The target is bacterial thioredoxin.

Target sequence: MAIQFTDENVNDYIASSRPTLIDCWATWCGPCVRMSPIIDEVAAEFGDKANIGKYNVDEESDLSQQFRIMSIPTILFFKDGKLVDRLAGSQSKATLVDKLNSML

Starting nanobody, numbered sequentially along the chain: QWQLVESGGGLVQAGGSLRLSCTASGFLFTLYNMGWYRQTAGNEREWVALIWRKGNTNYADSVKGRFTISRDNAKNTVYLQMNSLKPEDTAVYYCTAVEYDEELGREIQYWGQGTPVTVSS

This is the structural model for those sequences.
């Protein structure tokens, strides 16, 4: 199931050896809400091979400040504590899966 | 035709304060996240602050605690209150508006022309 990333937990996932996919969203963002089932599908497909979840930019602030997130949806990809890619806007399941597979 | 017009820049002594304003027209202001960048000669624009369309705010570490961004949706205006100014804050300050446009499938970003701020020691 998709992880609920918060300012309290997200750095532990980023620092792990697994790829981490962070979907930055908010309830008022239509395309973010429509992408939520896709994130759930990707989380189910990867299981324990990757940390996959969502980060609410209305409730949290640290990632938005650190990575200068200015619009949503924004997808951040981390491996071994480093940001390795970021995508702006709605993304297909295929795109997300391809990115994650390249990081395994 | 969209427009972002900054005002309120000028010369101020270190330790002083300025309030910048940026008034928007030609787009639905309430749908946009609004922000400020600054630029010194020969350098890339440096992010300063962002206010999300629902009012949540983010700041660069160099200005946190000294600058406050706010928005007035009725006036289509974003403000940057700059307190405890330092000579290092000297720059041209640019207003920006950002949104993900779902129909175009891309991030749309507008920039103002800039307002100069000089902080003397």
């Amino acid at each position: 199931m998709a992880i609920q990333f918060t300012d309290e937990n997200v750095n532990d996932y980023i620092a792990s050896s697994r790829p981490t996919l962070i979907d930055c969203w908010a309830t008022w963002c239509g395309p973010c809400v429509r992408m939520s089932p896709i994130i759930d599908e990707v989380a189910a497909e990867f299981g324990d091979k990757a940390n996959i979840g969502k980060y609410n930019v209305d409730e949290e602030s640290d990632l938005s400040q650190q990575f200068r997130i200015m619009s949503i949806p924004t997808i951040l990809f981390f491996k071994d504590g480093k940001l390795v890619d970021r995508l702006a806007g709605s993304q297909s399941k295929a795109t997300l899966v391809d990115k994650l597979n390249s990081m395994l | 035709q969209w427009q972002l017009v900054e005002s309120g820049g000028g010369l101020v002594q270190a330790g002083g304060s300025l309030r910048l304003s940026c008034t928007a027209s030609g787009f639905l202001f309430t749908l946009y996240n609004m922000g400020w960048y600054r630029q010194t000669a020969g350098n890339e624009r440096e992010w300063v602050a962002l206010i999300w369309r629902k009012g949540n705010t983010n700041y660069a570490d160099s200005v946190k605690g000294r600058f406050t961004i706010s928005r007035d949706n009725a006036k289509n205006t974003v403000y940057l209150q700059m307190n405890s100014l330092k000579p290092e804050d000297t720059a041209v300050y640019y207003c920006t508006a950002v949104e993900y446009d779902e129909e175009l499938g891309r991030e749309i970003q507008y920039w103002g022309q800039g307002t100069p701020v000089t902080v003397s020691s």

All structures and outcomes here are computed, with a model's assessment of each predicted interface standing in for an assay.

## Arg53Tyr

Arg53Tyr changes a CDR2 residue that lies against target Trp28 and hydrogen-bonds to its backbone. Relative to the starting design, the mutant is predicted to bind far worse. It has no reliable pose, so a poor fit of the rigid ring beside Trp28 is only an inference. The starting design remains the current lead.

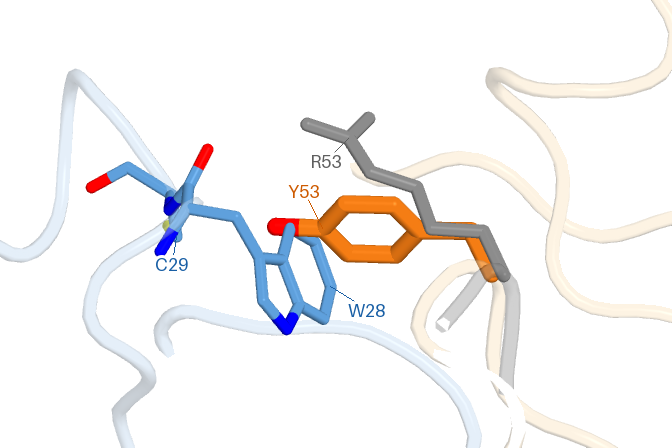
Arg53Tyr overlaid on the lead's pose near target Trp28 and Cys29, with the old side chain gray, the new one orange and target residues blue. Dashes in these pictures mark polar contacts in a single prediction; the text goes by what most predictions agree on, which may be fewer bonds.

## Glu99Arg

Glu99Arg reverses the charge of a CDR3 residue that only grazes target Ser71. The edit leaves the predicted interaction about as strong as before and is not kept. Arginine is equally peripheral, which may explain the tolerance, although binder Arg53 loses its hydrogen bond to target Trp28.

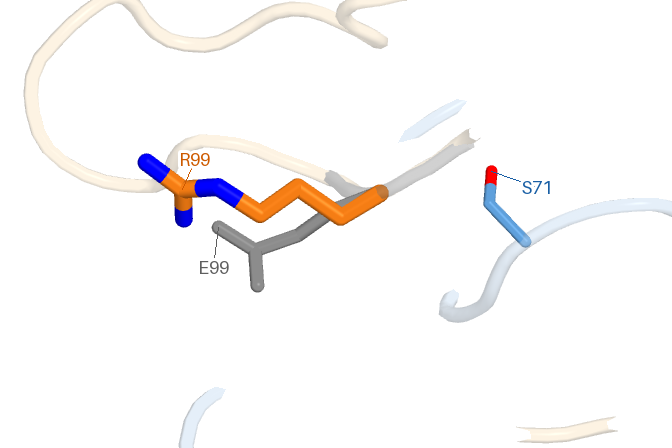
Glu99Arg beside target Ser71.

## Trp52Tyr

Trp52Tyr shrinks a CDR2 ring nestled among target Trp28, Val57, Ile69, Met70, Ser71 and Ile72. The substitution sharply reduces predicted affinity. The mutant cannot be placed with confidence; tyrosine probably covers too little of this largely hydrophobic patch.

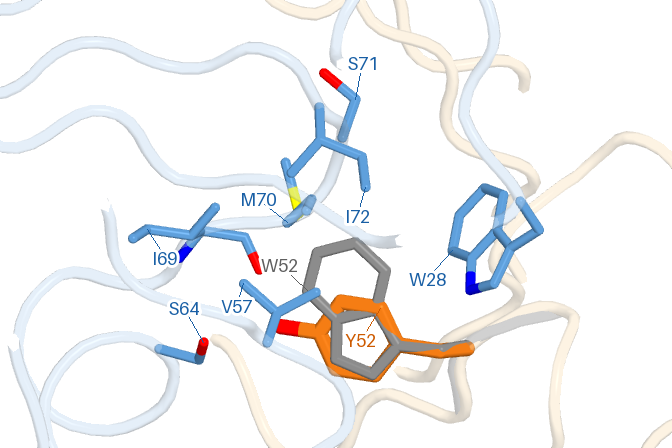
Trp52Tyr overlaid on the lead's pose, with target residues including Trp28, Val57, Met70 and Ile72.

## Tyr59His + Tyr100Ile

Tyr59His + Tyr100Ile alters both CDR2 and CDR3. Tyr59 brushes target Gln65, while Tyr100 rests on target Pro31, Pro73 and Gly89 and hydrogen-bonds to the Ser90 backbone. Applied to the current lead, the pair is predicted to disfavor binding. No dependable pose emerges, and the effects of the two edits cannot be separated.

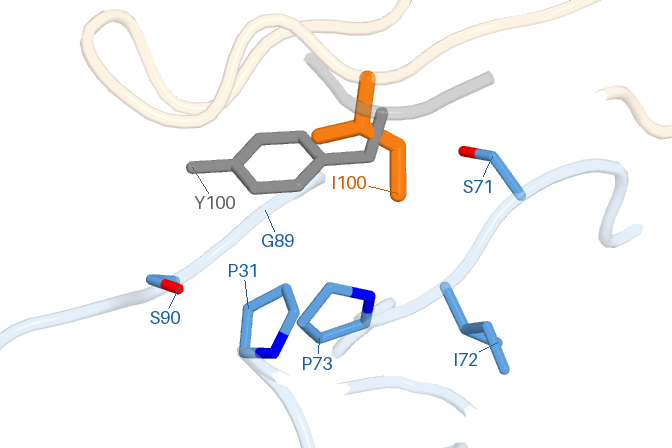
Tyr100Ile overlaid on the lead's pose near target Pro31, Pro73, Gly89 and Ser90.

## Arg53Phe

Arg53Phe replaces the CDR2 arginine that contacts target Trp28 and bonds to its backbone. Predicted affinity is severely compromised. The pose is uncertain, but the similar result with tyrosine suggests that the bulky ring is the problem, with or without a hydroxyl.

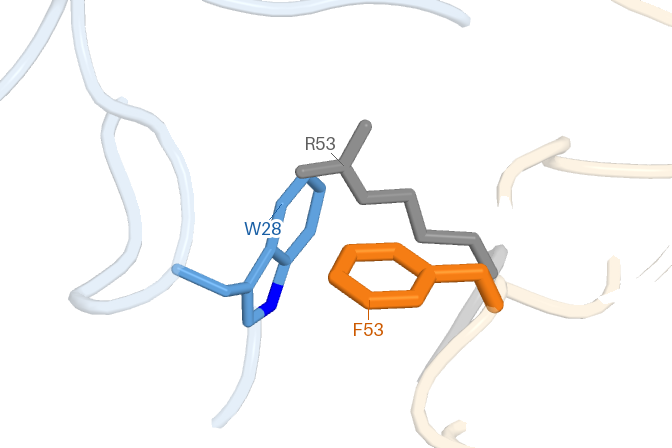
Arg53Phe beside target Trp28.

## Asn58Thr

Asn58Thr alters a CDR2 residue lying against Ser64 and Gln65 in a target helix. Relative to the current lead, the mutant is expected to bind worse. Its contacts cannot be assigned reliably, though the shorter, branched threonine may meet this polar surface less well than an amide does.

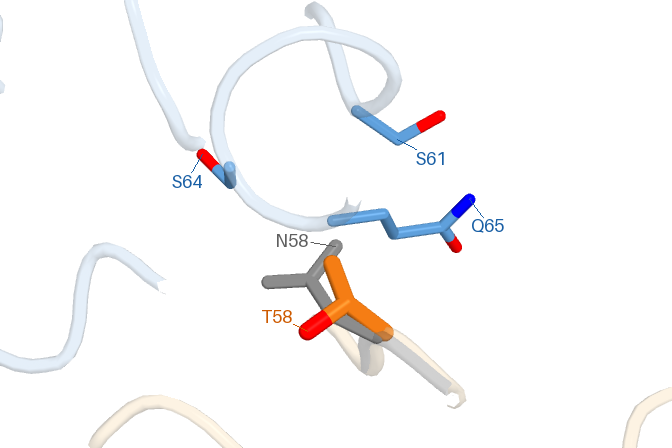
Asn58Thr overlaid on the lead's pose near target Ser61, Ser64 and Gln65.

## Glu102Arg

Glu102Arg replaces a CDR3 glutamate that touches target Pro31 and forms a salt bridge with target Arg34. The edit greatly weakens the modelled interaction. No trustworthy pose results, plausibly because an attraction to Arg34 becomes a repulsion.

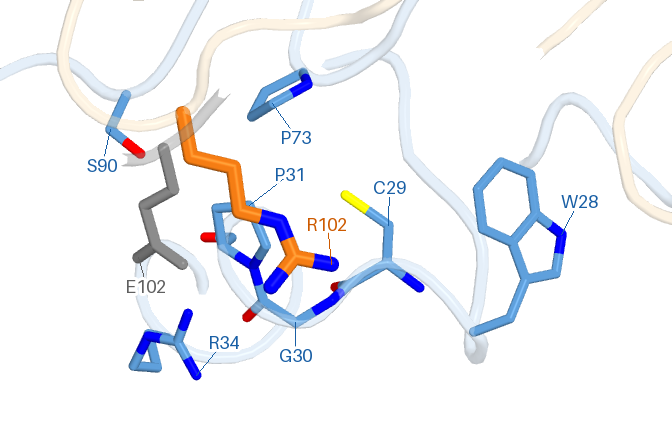
Glu102Arg overlaid on the lead's pose, with target residues including Pro31, Arg34 and Ser90.

## Glu102Leu

Glu102Leu removes the charge from the same glutamate, next to target Pro31 and Arg34. The substitution strongly reduces predicted affinity, and the binder's placement is again uncertain. Since a neutral residue also fares badly, losing the carboxylate probably matters in itself, apart from any repulsion.

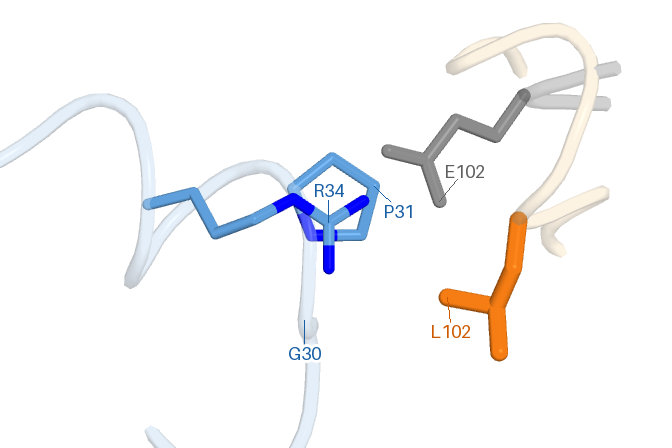
Glu102Leu near target Gly30, Pro31 and Arg34.

## Lys54Gly + Asn56Arg

Lys54Gly + Asn56Arg changes CDR2, where Lys54 leans on target Trp28 and Asn56 hydrogen-bonds to the backbone of target Val57. Applied together, the edits are predicted to favor binding, and this mutant becomes the current lead.

Gly54 scarcely reaches target Trp28 and Asp58, while Arg56 lies against target Asp58 and Glu59. The backbone of binder Tyr59 also gains a hydrogen bond to target Gln65. A positive side chain plausibly suits the acidic loop, and glycine may ease the CDR2 turn, but neither edit is tested alone.

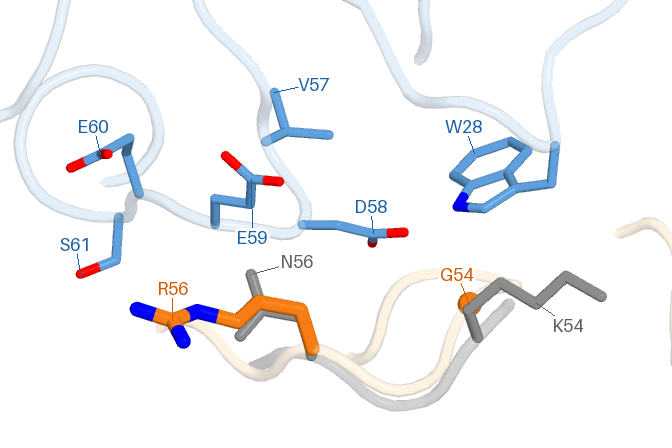
Lys54Gly + Asn56Arg near target Trp28 and the stretch from Val57 to Ser61.

## Arg53Pro

Arg53Pro removes the arginine that still rests on target Trp28 and bonds to its backbone. Computed affinity falls far below that of the current lead. No pose is well defined; proline may force the CDR2 backbone into an unsuitable shape.

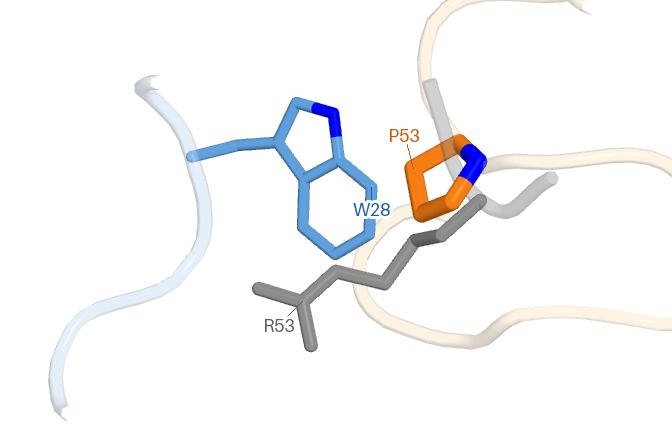
Arg53Pro beside target Trp28.

## Asn58Tyr

Asn58Tyr enlarges a CDR2 residue that now contacts target Gln65. Relative to the current lead, the mutant is predicted to bind worse. Tyrosine reaches target Ser61, Ser64 and Gln65, and binder Trp52 gains a hydrogen bond to the backbone of target Ile69. However, binder Trp47 loses contact with Gln65, and binder Arg53 loses its bond to target Trp28. The ring may make its wider contact by unsettling its neighbors.

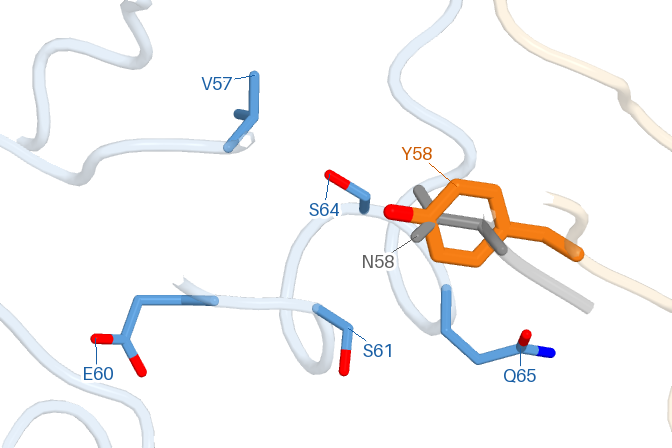
Asn58Tyr with target residues including Ser61, Ser64 and Gln65.

## Val98Trp

Val98Trp adds bulk where CDR3 meets target Met70. The edit weakens the predicted interaction by a large margin. Tryptophan keeps that contact and hydrogen-bonds to the Met70 backbone, but binder Asn33 loses its own bond there. Binder Trp47 and Tyr100 also part from target Gln65 and Pro73, respectively. The large ring probably crowds the pocket around Met70.

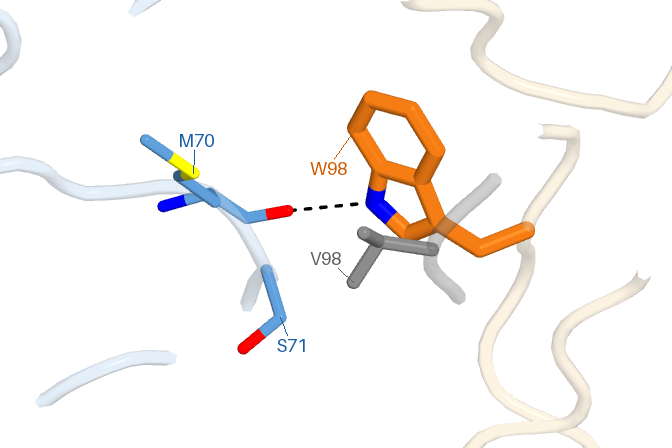
Val98Trp beside target Met70 and Ser71.

## Gly54Asp + Tyr100Arg

Gly54Asp + Tyr100Arg adds charges to CDR2 and CDR3. Gly54 skims target Trp28 and Asp58, while Tyr100 contacts target Pro31, Pro73 and Gly89 and bonds to the Ser90 backbone. Applied to the current lead, the pair strongly disfavors modelled binding and yields no reliable pose. Aspartate may repel the target's acidic loop, or arginine may suit the proline-lined surface poorly, and both could contribute.

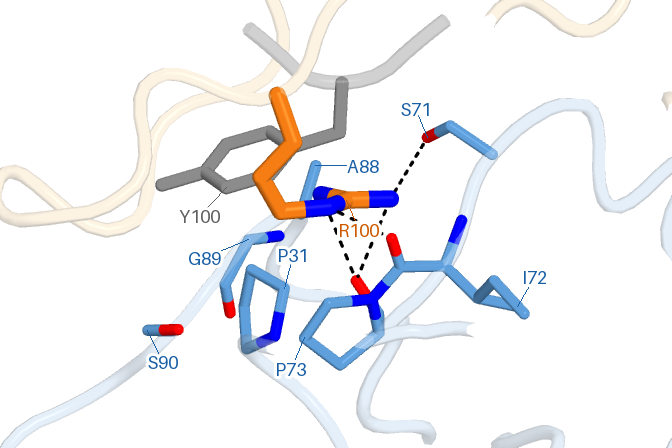
Tyr100Arg with target residues including Pro31, Pro73, Gly89 and Ser90.

## Leu50Met

Leu50Met exchanges a CDR2 side chain that sits against target Met70. Predicted affinity is compromised. Methionine touches the same residue, so the contacts do not explain the loss.

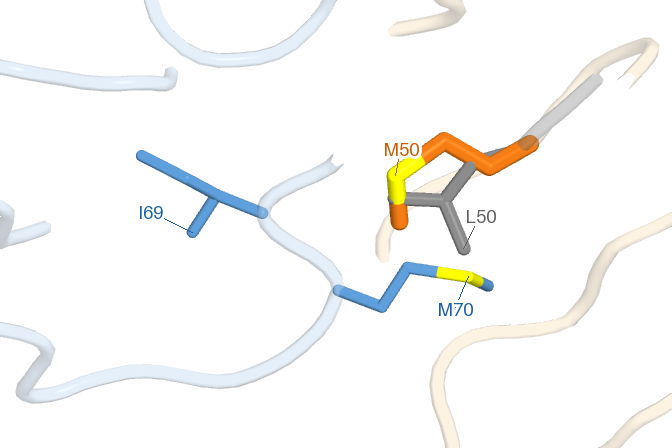
Leu50Met near target Ile69 and Met70.

## Arg53Val

Arg53Val shortens the CDR2 residue that lies on target Trp28 and bonds to its backbone. Relative to the current lead, the mutant is predicted to bind better, and the edit is carried forward. Valine keeps the Trp28 contact without the hydrogen bond, while binder Asn58 gains a bond to target Ser64. A compact hydrophobic group may fit here because it avoids both aromatic bulk and proline's backbone constraint.

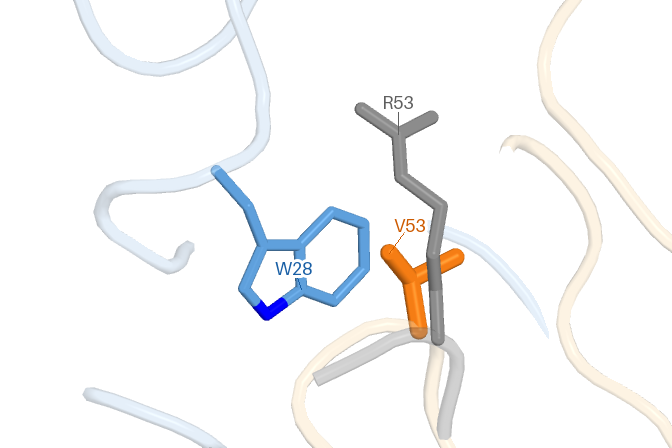
Arg53Val beside target Trp28.

## Thr57Ala

Thr57Ala trims a CDR2 residue in marginal contact with target Gln65. The edit strengthens the predicted interaction and joins the current lead.

Alanine remains marginal, and the contacts change elsewhere. Binder Arg56 gains a hydrogen bond to the backbone of target Asp58 and a contact with target Glu60. Binder Tyr100 picks up target Ala88 but gives up Pro31, Pro73 and its bond to Ser90. The benefit is probably indirect, perhaps through a shift in how the binder sits.

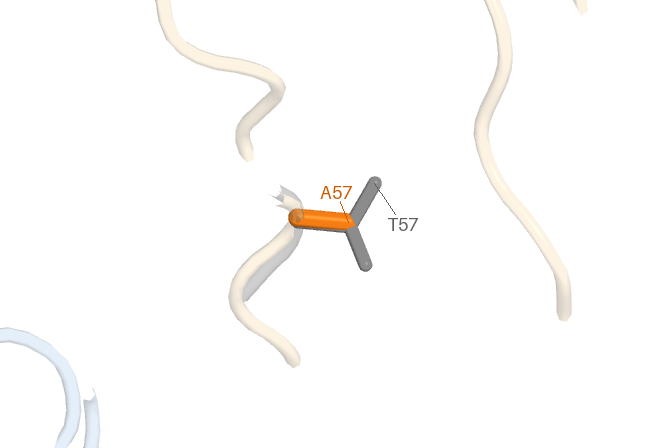
Thr57Ala, with no target residue close enough to be drawn.

## Tyr59Asn

Tyr59Asn changes a CDR2 residue whose backbone hydrogen-bonds to target Gln65. The substitution reduces predicted affinity and is not kept. Asparagine hardly meets Gln65, the backbone bond disappears, and binder Asn58 loses its bond to target Ser64. The tyrosine ring may help hold this segment in position against the helix.

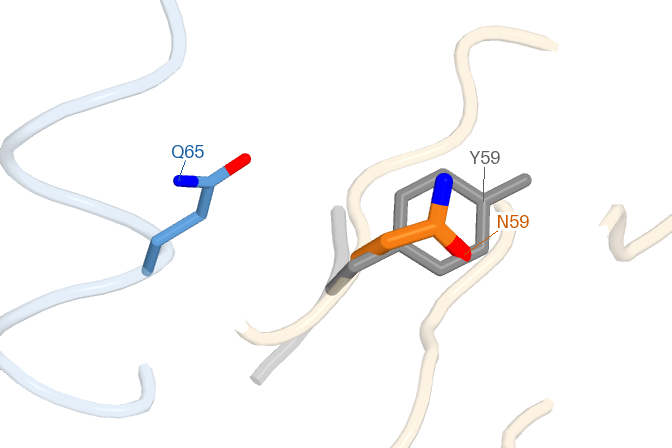
Tyr59Asn beside target Gln65.

## Final design and target preferences

The best design carries Arg53Val + Lys54Gly + Asn56Arg + Thr57Ala. It is predicted to bind far better than the starting design, and its interface is modelled with confidence.

Final sequence: QWQLVESGGGLVQAGGSLRLSCTASGFLFTLYNMGWYRQTAGNEREWVALIWVGGRANYADSVKGRFTISRDNAKNTVYLQMNSLKPEDTAVYYCTAVEYDEELGREIQYWGQGTPVTVSS

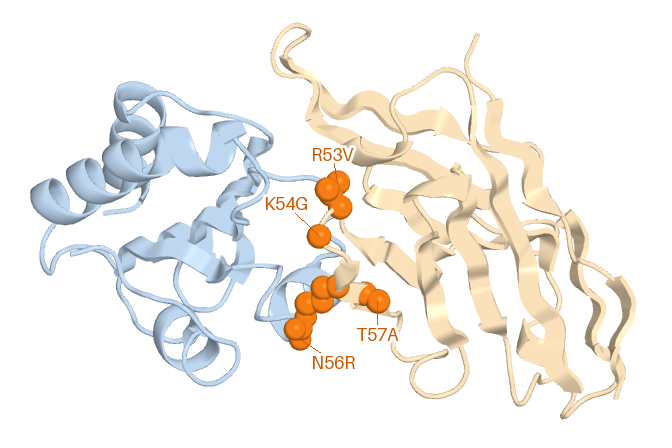
The final complex, with the target pale blue, the binder pale orange and side chains that differ from the start shown as orange spheres.

The predictions favor a closely fitted hydrophobic center. Binder Tyr37, Trp47, Leu50 and Val98 surround target Met70, whose backbone bonds to binder Asn33. A broad tryptophan at binder position 52 spans the patch from target Trp28 to Ile72, and a compact valine at position 53 also meets Trp28.

Around this center, the favored contacts are largely polar. Binder Arg56, introduced with Gly54, faces the target's acidic Asp58 to Glu60 loop. A small alanine suits binder position 57, followed by Asn58 and Tyr59, which bond to the target helix. In CDR3, Tyr100 rests on target Ala88 and Gly89, and Glu107 bonds to target Ser71. Glutamate is also preferred at binder position 102, although in the final model it engages target Pro31 and Ser90 rather than Arg34.

The predictions disfavor aromatic rings or proline at binder position 53, tyrosine at 52, methionine at 50, threonine or tyrosine at 58, asparagine at 59, tryptophan at 98, and arginine or leucine at 102. Replacing Tyr100 also looks risky, though that evidence comes only from paired edits.